# Side-chain swaps in a minibinder against a glyoxalase-like domain protein

The starting design was a helical, 90-residue minibinder modelled against a glyoxalase-like domain protein from Actinomycetes. All structures and outcomes here were computed, and none has been tested experimentally.

Starting design: MSEEEERERKIEELQEILKLVFAYLYREAKKKSGDPEAIRNLFKKMFALAFKPAFPADFYDYVKEEGVEFTEESLKKAGRKFVKKKLGLD

Target: MALKLTMIYQPVADLDRAVTFYRDTLGWDEAWRMGDTTAAFKIPDSEIEVMLDIPTDDPHGQSGFYEVADVDAYFAEKKDSVDFVVQPMDLPPIRYAAFKDPDGNVFRIYHSTDEAPEG

The predicted pose of the binder on its target:
């Protein structure tokens, strides 16, 4: 099952300072914002974005978000050979898990849950 | 039971309400928008909001401050307002 990199997660201490760097120093286009904690910038000539975020409880640091077809299927395939530091869980609008390589670098994997629940 | 235990139980219940609210708002936005980029950006904002571990507790505090009845119908209505405000859709 293939992994498709979609966003690079970059924790920041000060969102306004980070936005100034990406917007003014790098000259990148801001893609979207959520409140005063999160901003995303388009990587030039790419479909991938950098997501700048003030973390509240995220010990994993900078990492990639990778889309997979099915998080639970990927987990079942890899669980005996890969250290899943977050087992599959619901985080609507996604299903989410995370694993480490041997050096502790984190892969965050997800798929969209575009289900239409009642009510 | 302790006040802390009651709060934690209610926050867990509110997590299920928030799942329904996200699905509803996303579906409604897809019906109204002809701009695929706006819909992709909305999804990413919802993703970023859902990834915040304090988000369900923030909704609980909102419910308490607004005096919302702890019924599914009232909680969904309040949740739609709360999430729209967080996402800048109001």

Binder helix 2 lay across the target's strands. Its F43, F47 and F51 covered a largely hydrophobic patch including target F65, I94, Y96 and Y110, while its N41, K44 and K45 gathered around target W32. Helix 1 met the target around P92. Each mutant carried one swap in the binder and was compared with the parent sequence, the best design up to that point.

## L75V

Binder L75, in helix 4, had no steady contact with the target. Swapping it for valine made no appreciable difference to the calculation, and leucine was kept. Valine was equally uninvolved in the interface, which probably explains the tie.

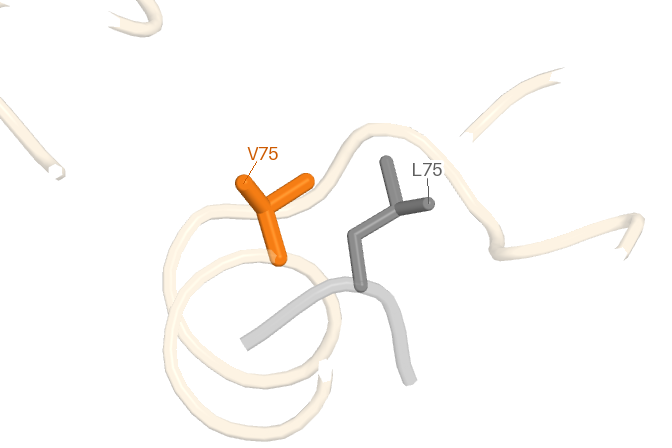
L75V, with the old side chain gray and the new one orange; target residues, blue in other close-ups, are too distant to be drawn. Dashes in these pictures mark polar contacts in a single prediction; only those that persist from model to model count as bonds in the text.

## F47M

Methionine replaced F47, which packed from helix 2 against target M7, F65, I94 and Y110. The calculation favored this mutant, and it became the parent sequence. M47 kept the same partners, although binder F51 lost target L91 and binder K52 lost a hydrogen bond to the target I54 backbone. A flexible hydrophobic chain may fit this patch better than a rigid ring.

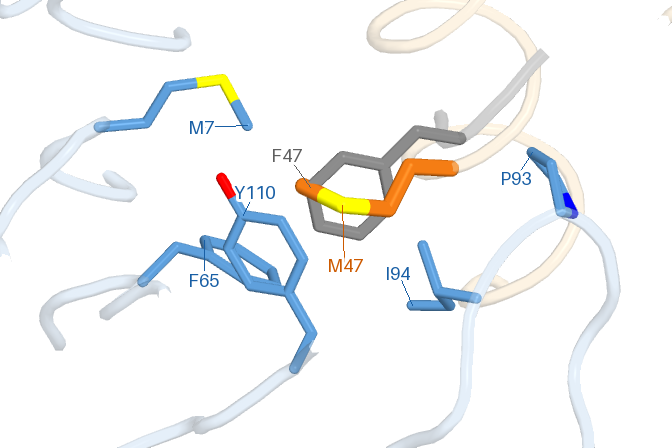
F47M among target M7, F65, I94 and Y110.

## M47K

The new M47, resting on the same patch, was next changed to lysine. By the model, this mutant was far less likely to bind, so methionine stayed. The binder could not be placed with confidence, plausibly because burying a charge among nonpolar side chains is costly.

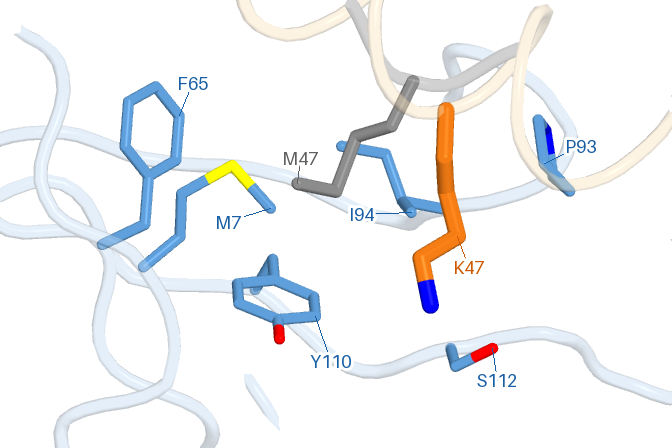
M47K with target M7, F65, I94 and Y110.

## L49S

L49, which leaned from helix 2 onto target M34, was swapped for serine. The mutant was disfavored and set aside. Serine made no lasting contact, the binder shifted, and its M47 lost touch with target M7. Leucine's hydrophobic bulk may help hold the helix in position.

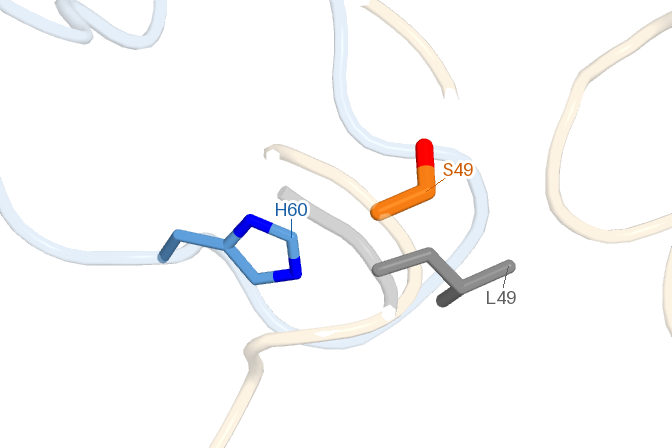
L49S near target H60, with the old binder overlaid on the new pose.

## P53L

P53, in the loop after helix 2, only grazed target D57. With leucine there, the model rated binding about as likely as before, and the parent sequence stood. Leucine found no steady partner, suggesting that this position contributed little.

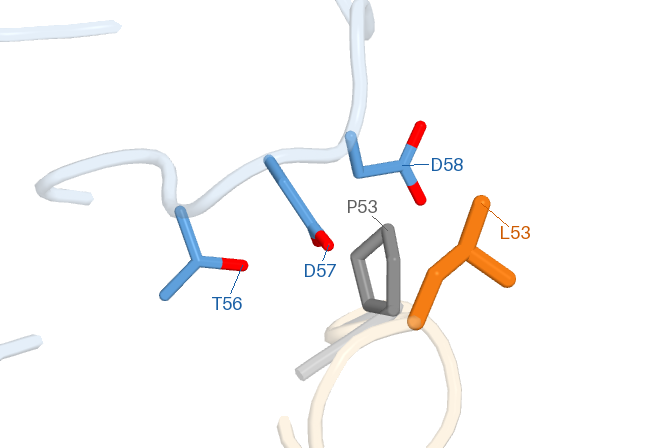
P53L beside target T56, D57 and D58.

## Y24W

Tryptophan replaced Y24, a helix 1 residue without a consistent target contact. The calculation was indifferent, and the swap was not kept. W24 also stayed clear of the target, and contact changes around binder A48 and F51 brought no evident net benefit.

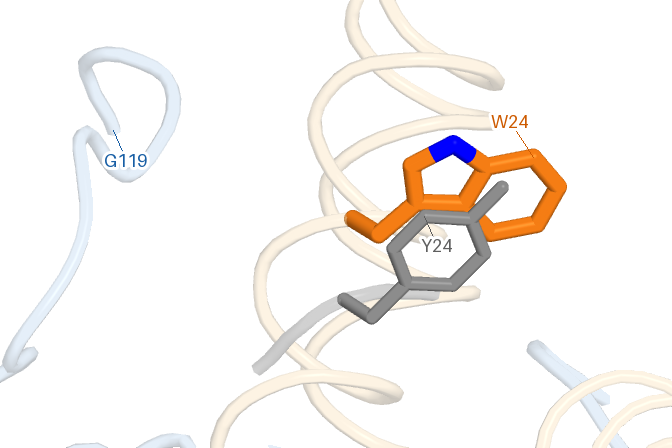
Y24W with target G119.

## Y24E

The same unengaged Y24 was then changed to glutamate. This mutant was more likely to bind, by the model, and Y24E joined F47M in the parent sequence. E24 made no steady target contact either, so the contacts do not explain the gain.

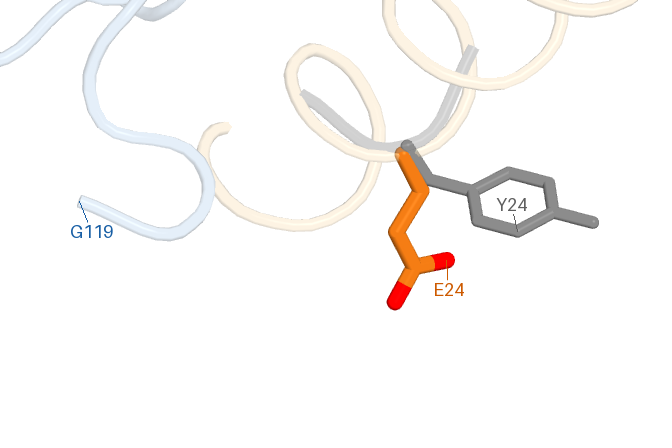
Y24E with target G119.

## K45Y

K45 of helix 2, which lay against target W32 and M34, was swapped for tyrosine. The calculation strongly disfavored the mutant, and lysine stayed. Y45 kept both partners, but binder E37 lost its salt bridge to target K42, and binder N41 its hydrogen bond to the target A31 backbone. Accommodating the ring may have displaced this end of the helix.

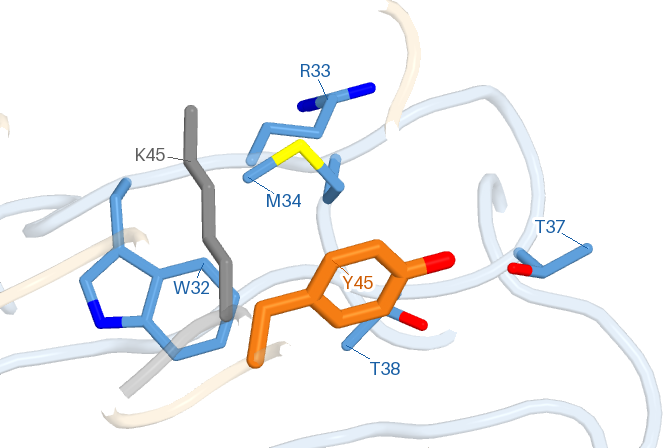
K45Y beside target W32, R33 and M34.

## F51D

Aspartate replaced F51, which sat at the end of helix 2 against target Y9, F65, Y96 and R108. Binding became less likely in the model, and the swap was dropped. D51 lost target Y9 but formed a hydrogen bond with Y96 and a salt bridge with R108. These bonds may not have repaid the cost of stripping water from a charge beside target F65.

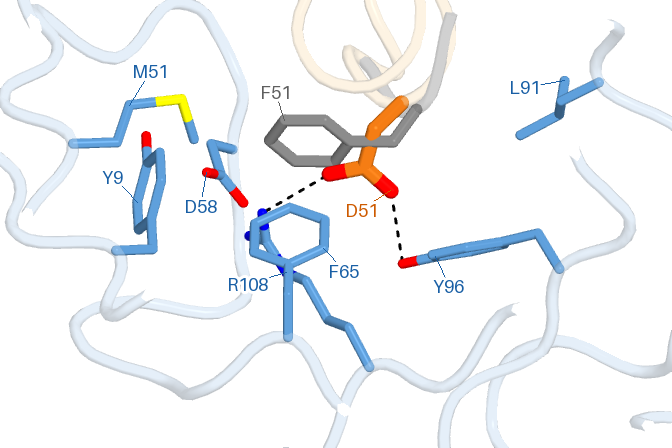
F51D among target Y9, F65, Y96 and R108.

## K19Y

K19, touching target D90 and P92 from helix 1, was changed to tyrosine. The calculation preferred the parent sequence. Y19 retained only P92, and binder Y26 and M47 lost target P93 and F65, respectively. A positive side chain probably suits the acidic D90 better than a neutral ring.

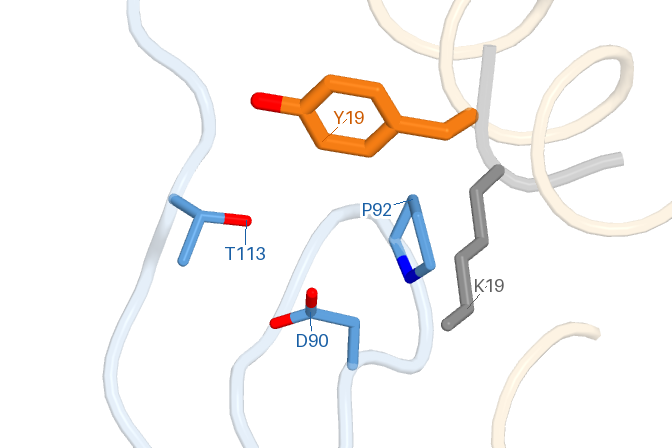
K19Y near target D90 and P92.

## K45R

Arginine was tried in place of K45, on target W32 and M34. The mutant was disfavored and not carried forward. R45 kept the charge and both contacts and also reached target R33. The contacts offer no clear cause, though arginine's broader tip may fit less well.

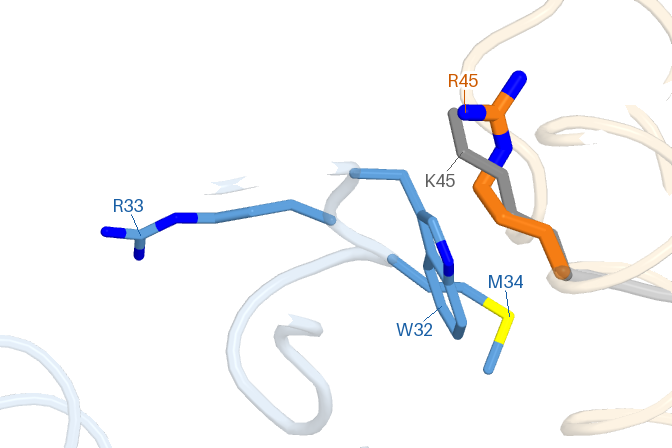
K45R beside target W32, R33 and M34.

## Y26Q

Y26 of helix 1 rested on target loop residues P93 and D114. Its glutamine mutant was less likely to bind, by the model, so tyrosine remained. Q26 reached only D114, and binder A50 lost target L91. Aromatic rings pack well against proline, which may be what glutamine could not replace.

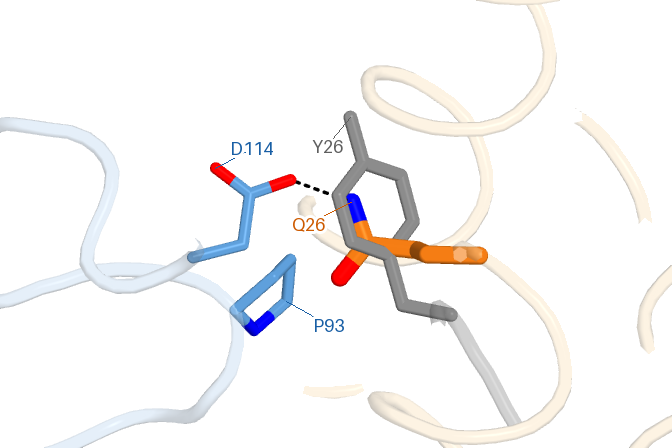
Y26Q with target P93 and D114.

## F43N

Asparagine replaced F43, a helix 2 residue in contact with target P93, I94, Y110 and S112. The calculation disfavored the swap, leaving the parent sequence unchanged. N43 touched only P93, and binder F51 parted from target Y96. The smaller, polar side chain probably left this hydrophobic surface poorly covered.

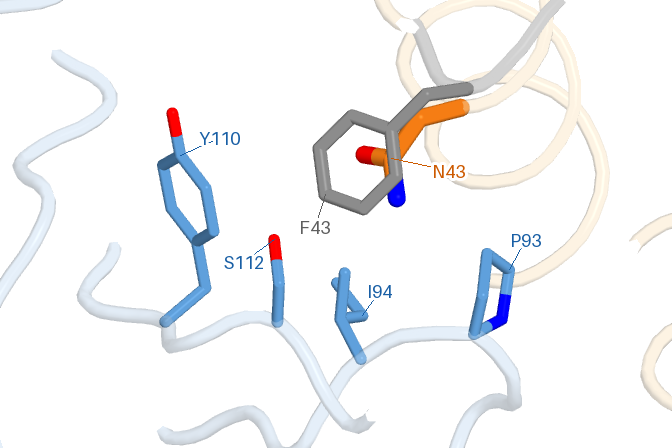
F43N among target P93, I94, Y110 and S112.

## K44R

K44 of helix 2 packed against target M7, W32 and E49, forming a salt bridge with the last. With arginine in its place, the model judged binding less likely, and lysine was retained. R44 preserved all these interactions, so its own contacts do not account for the result. Elsewhere, binder A48 gained target W32 and binder F51 lost target R108.

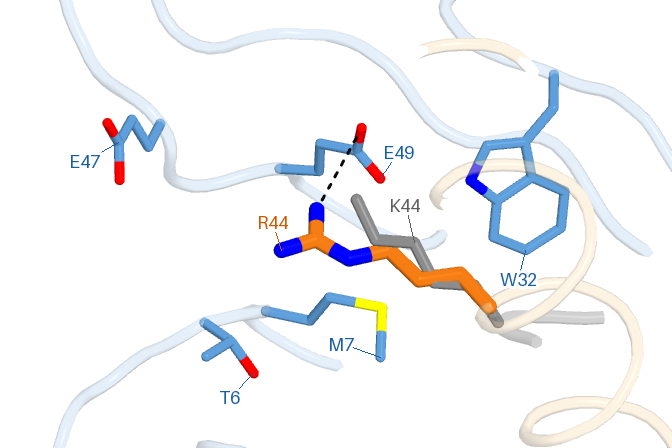
K44R near target M7, W32 and E49.

## K45W

K45, the neighbor of target W32 and M34, was swapped for tryptophan. This mutant was far less likely to bind, by the model, and was discarded. W45 added packing and a backbone hydrogen bond with target R33, but binder E37 lost its salt bridge and binder N41 lost target A31 and W32. As with tyrosine, a large ring seems to have disrupted neighboring interactions.

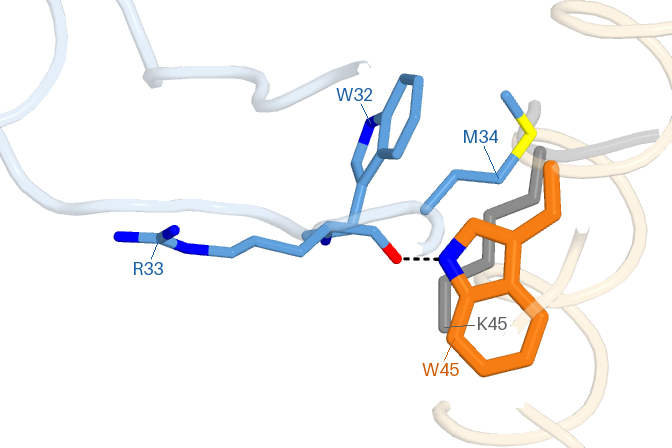
K45W beside target W32, R33 and M34.

## K45S

Serine then replaced K45 at the same W32 and M34 site on the target. The calculation disfavored it, and lysine again stayed. S45 touched only W32, while helix 1 lost contacts including the salt bridge from binder K30 to target D114. Lysine may offer reach that serine lacks, without the width of arginine or a ring.

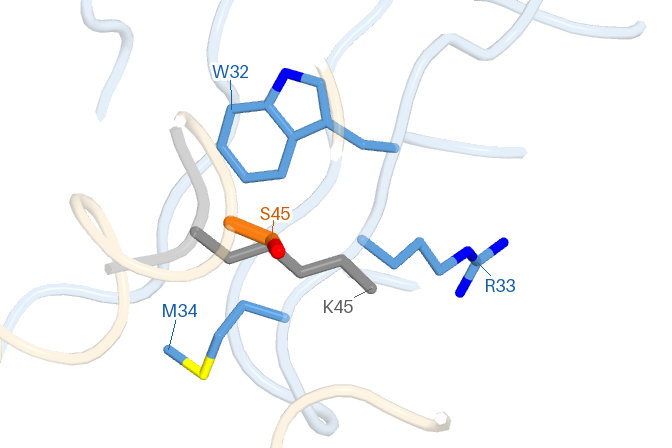
K45S beside target W32, R33 and M34.

## K44V

K44, which met target M7 and W32 and paired with E49, was changed to valine. Modelled binding became less likely, and the parent sequence stood. V44 kept M7 and W32 but lost E49 entirely. Together with the arginine result, this suggests that both lysine's charge and its shape mattered.

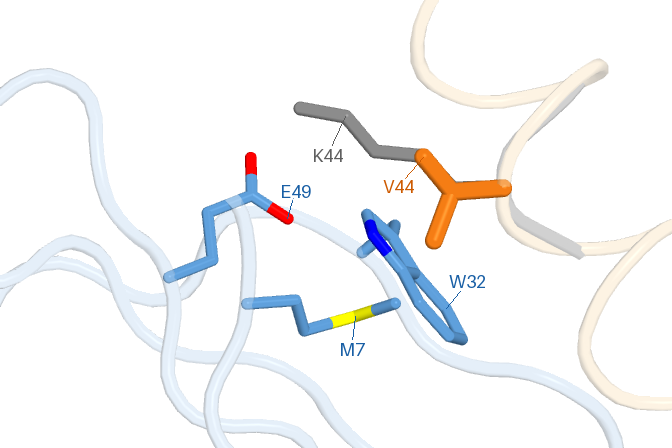
K44V near target M7, W32 and E49.

## M46G

Glycine replaced M46, which lay against target P93 from helix 2. The swap was disfavored by the calculation and dropped. G46 merely brushed target P92 and P93, and several contacts elsewhere rearranged. Lost packing and glycine's tendency to destabilize helices could both have contributed.

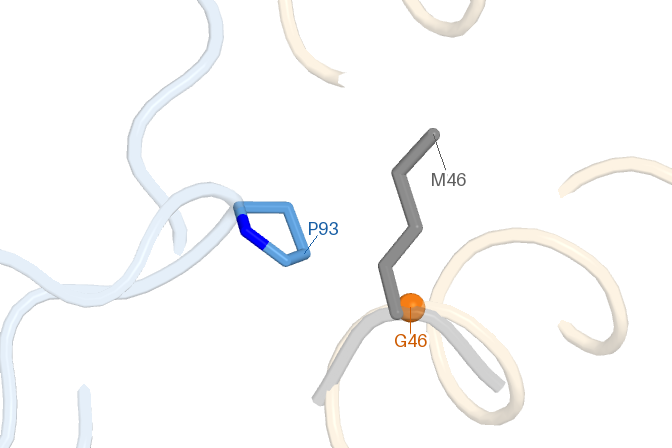
M46G with target P93.

## F51T

F51, seated against target Y9, F65, Y96 and R108, was swapped for threonine. The calculation strongly favored this mutant, making it the parent sequence. T51 kept only F65 and Y96, binder A50 lost target L91, and binder K45 gained a hydrogen bond to the target R33 backbone. A small, neutral residue may have let the helix settle better, without the penalty of aspartate's charge.

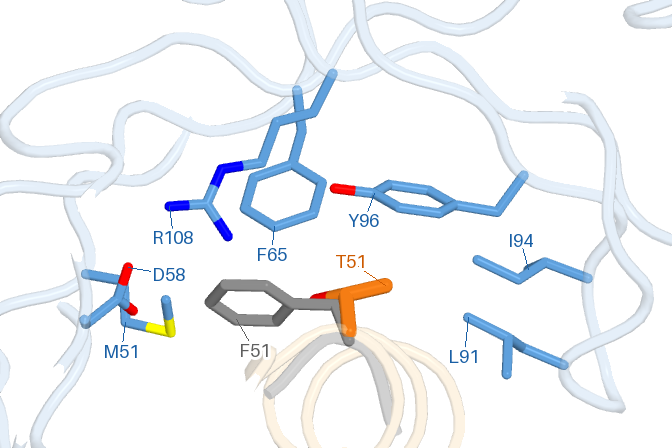
F51T among target F65, L91, Y96 and R108.

## The design carrying Y24E, F47M and F51T

The best design combined these three swaps. It had a confidently predicted interface and was far more likely to bind than the starting design, by the model.

Final design: MSEEEERERKIEELQEILKLVFAELYREAKKKSGDPEAIRNLFKKMMALATKPAFPADFYDYVKEEGVEFTEESLKKAGRKFVKKKLGLD

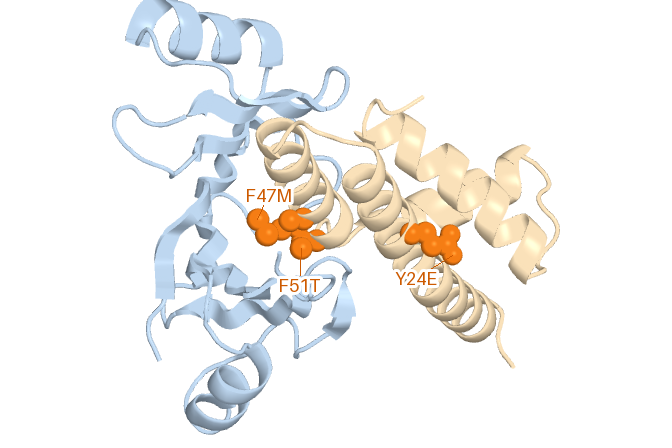
The final complex, with the target pale blue, the binder pale orange and the side chains changed by Y24E, F47M and F51T as orange spheres.

For this target, the predictions favored a helix laid across the strands, with side chains matched in size to the hydrophobic patch. That meant binder F43 against target P93, I94 and Y110, a flexible, nonpolar M47 against target F65, I94 and Y110, and a small, neutral T51 against target F65 and Y96. Binder M46 and L49 supplied hydrophobic cover for target P93 and M34.

Around target W32, lysine was preferred to every alternative tried at binder positions 44 and 45, with K44 pairing with target E49. On helix 1, the predictions favored a positive K19 near target D90, an aromatic Y26 on target P93 and, for unclear reasons, glutamate at 24. Binder positions 53 and 75 tolerated the single swap tried at each.

The calculation most strongly disfavored lysine at binder position 47 and aromatic rings at 45. It also disfavored aspartate at 51 and small or polar replacements at 43, 46 and 49. Added contacts alone were a poor guide, since mutants could gain a hydrogen bond or salt bridge and still be predicted less likely to bind.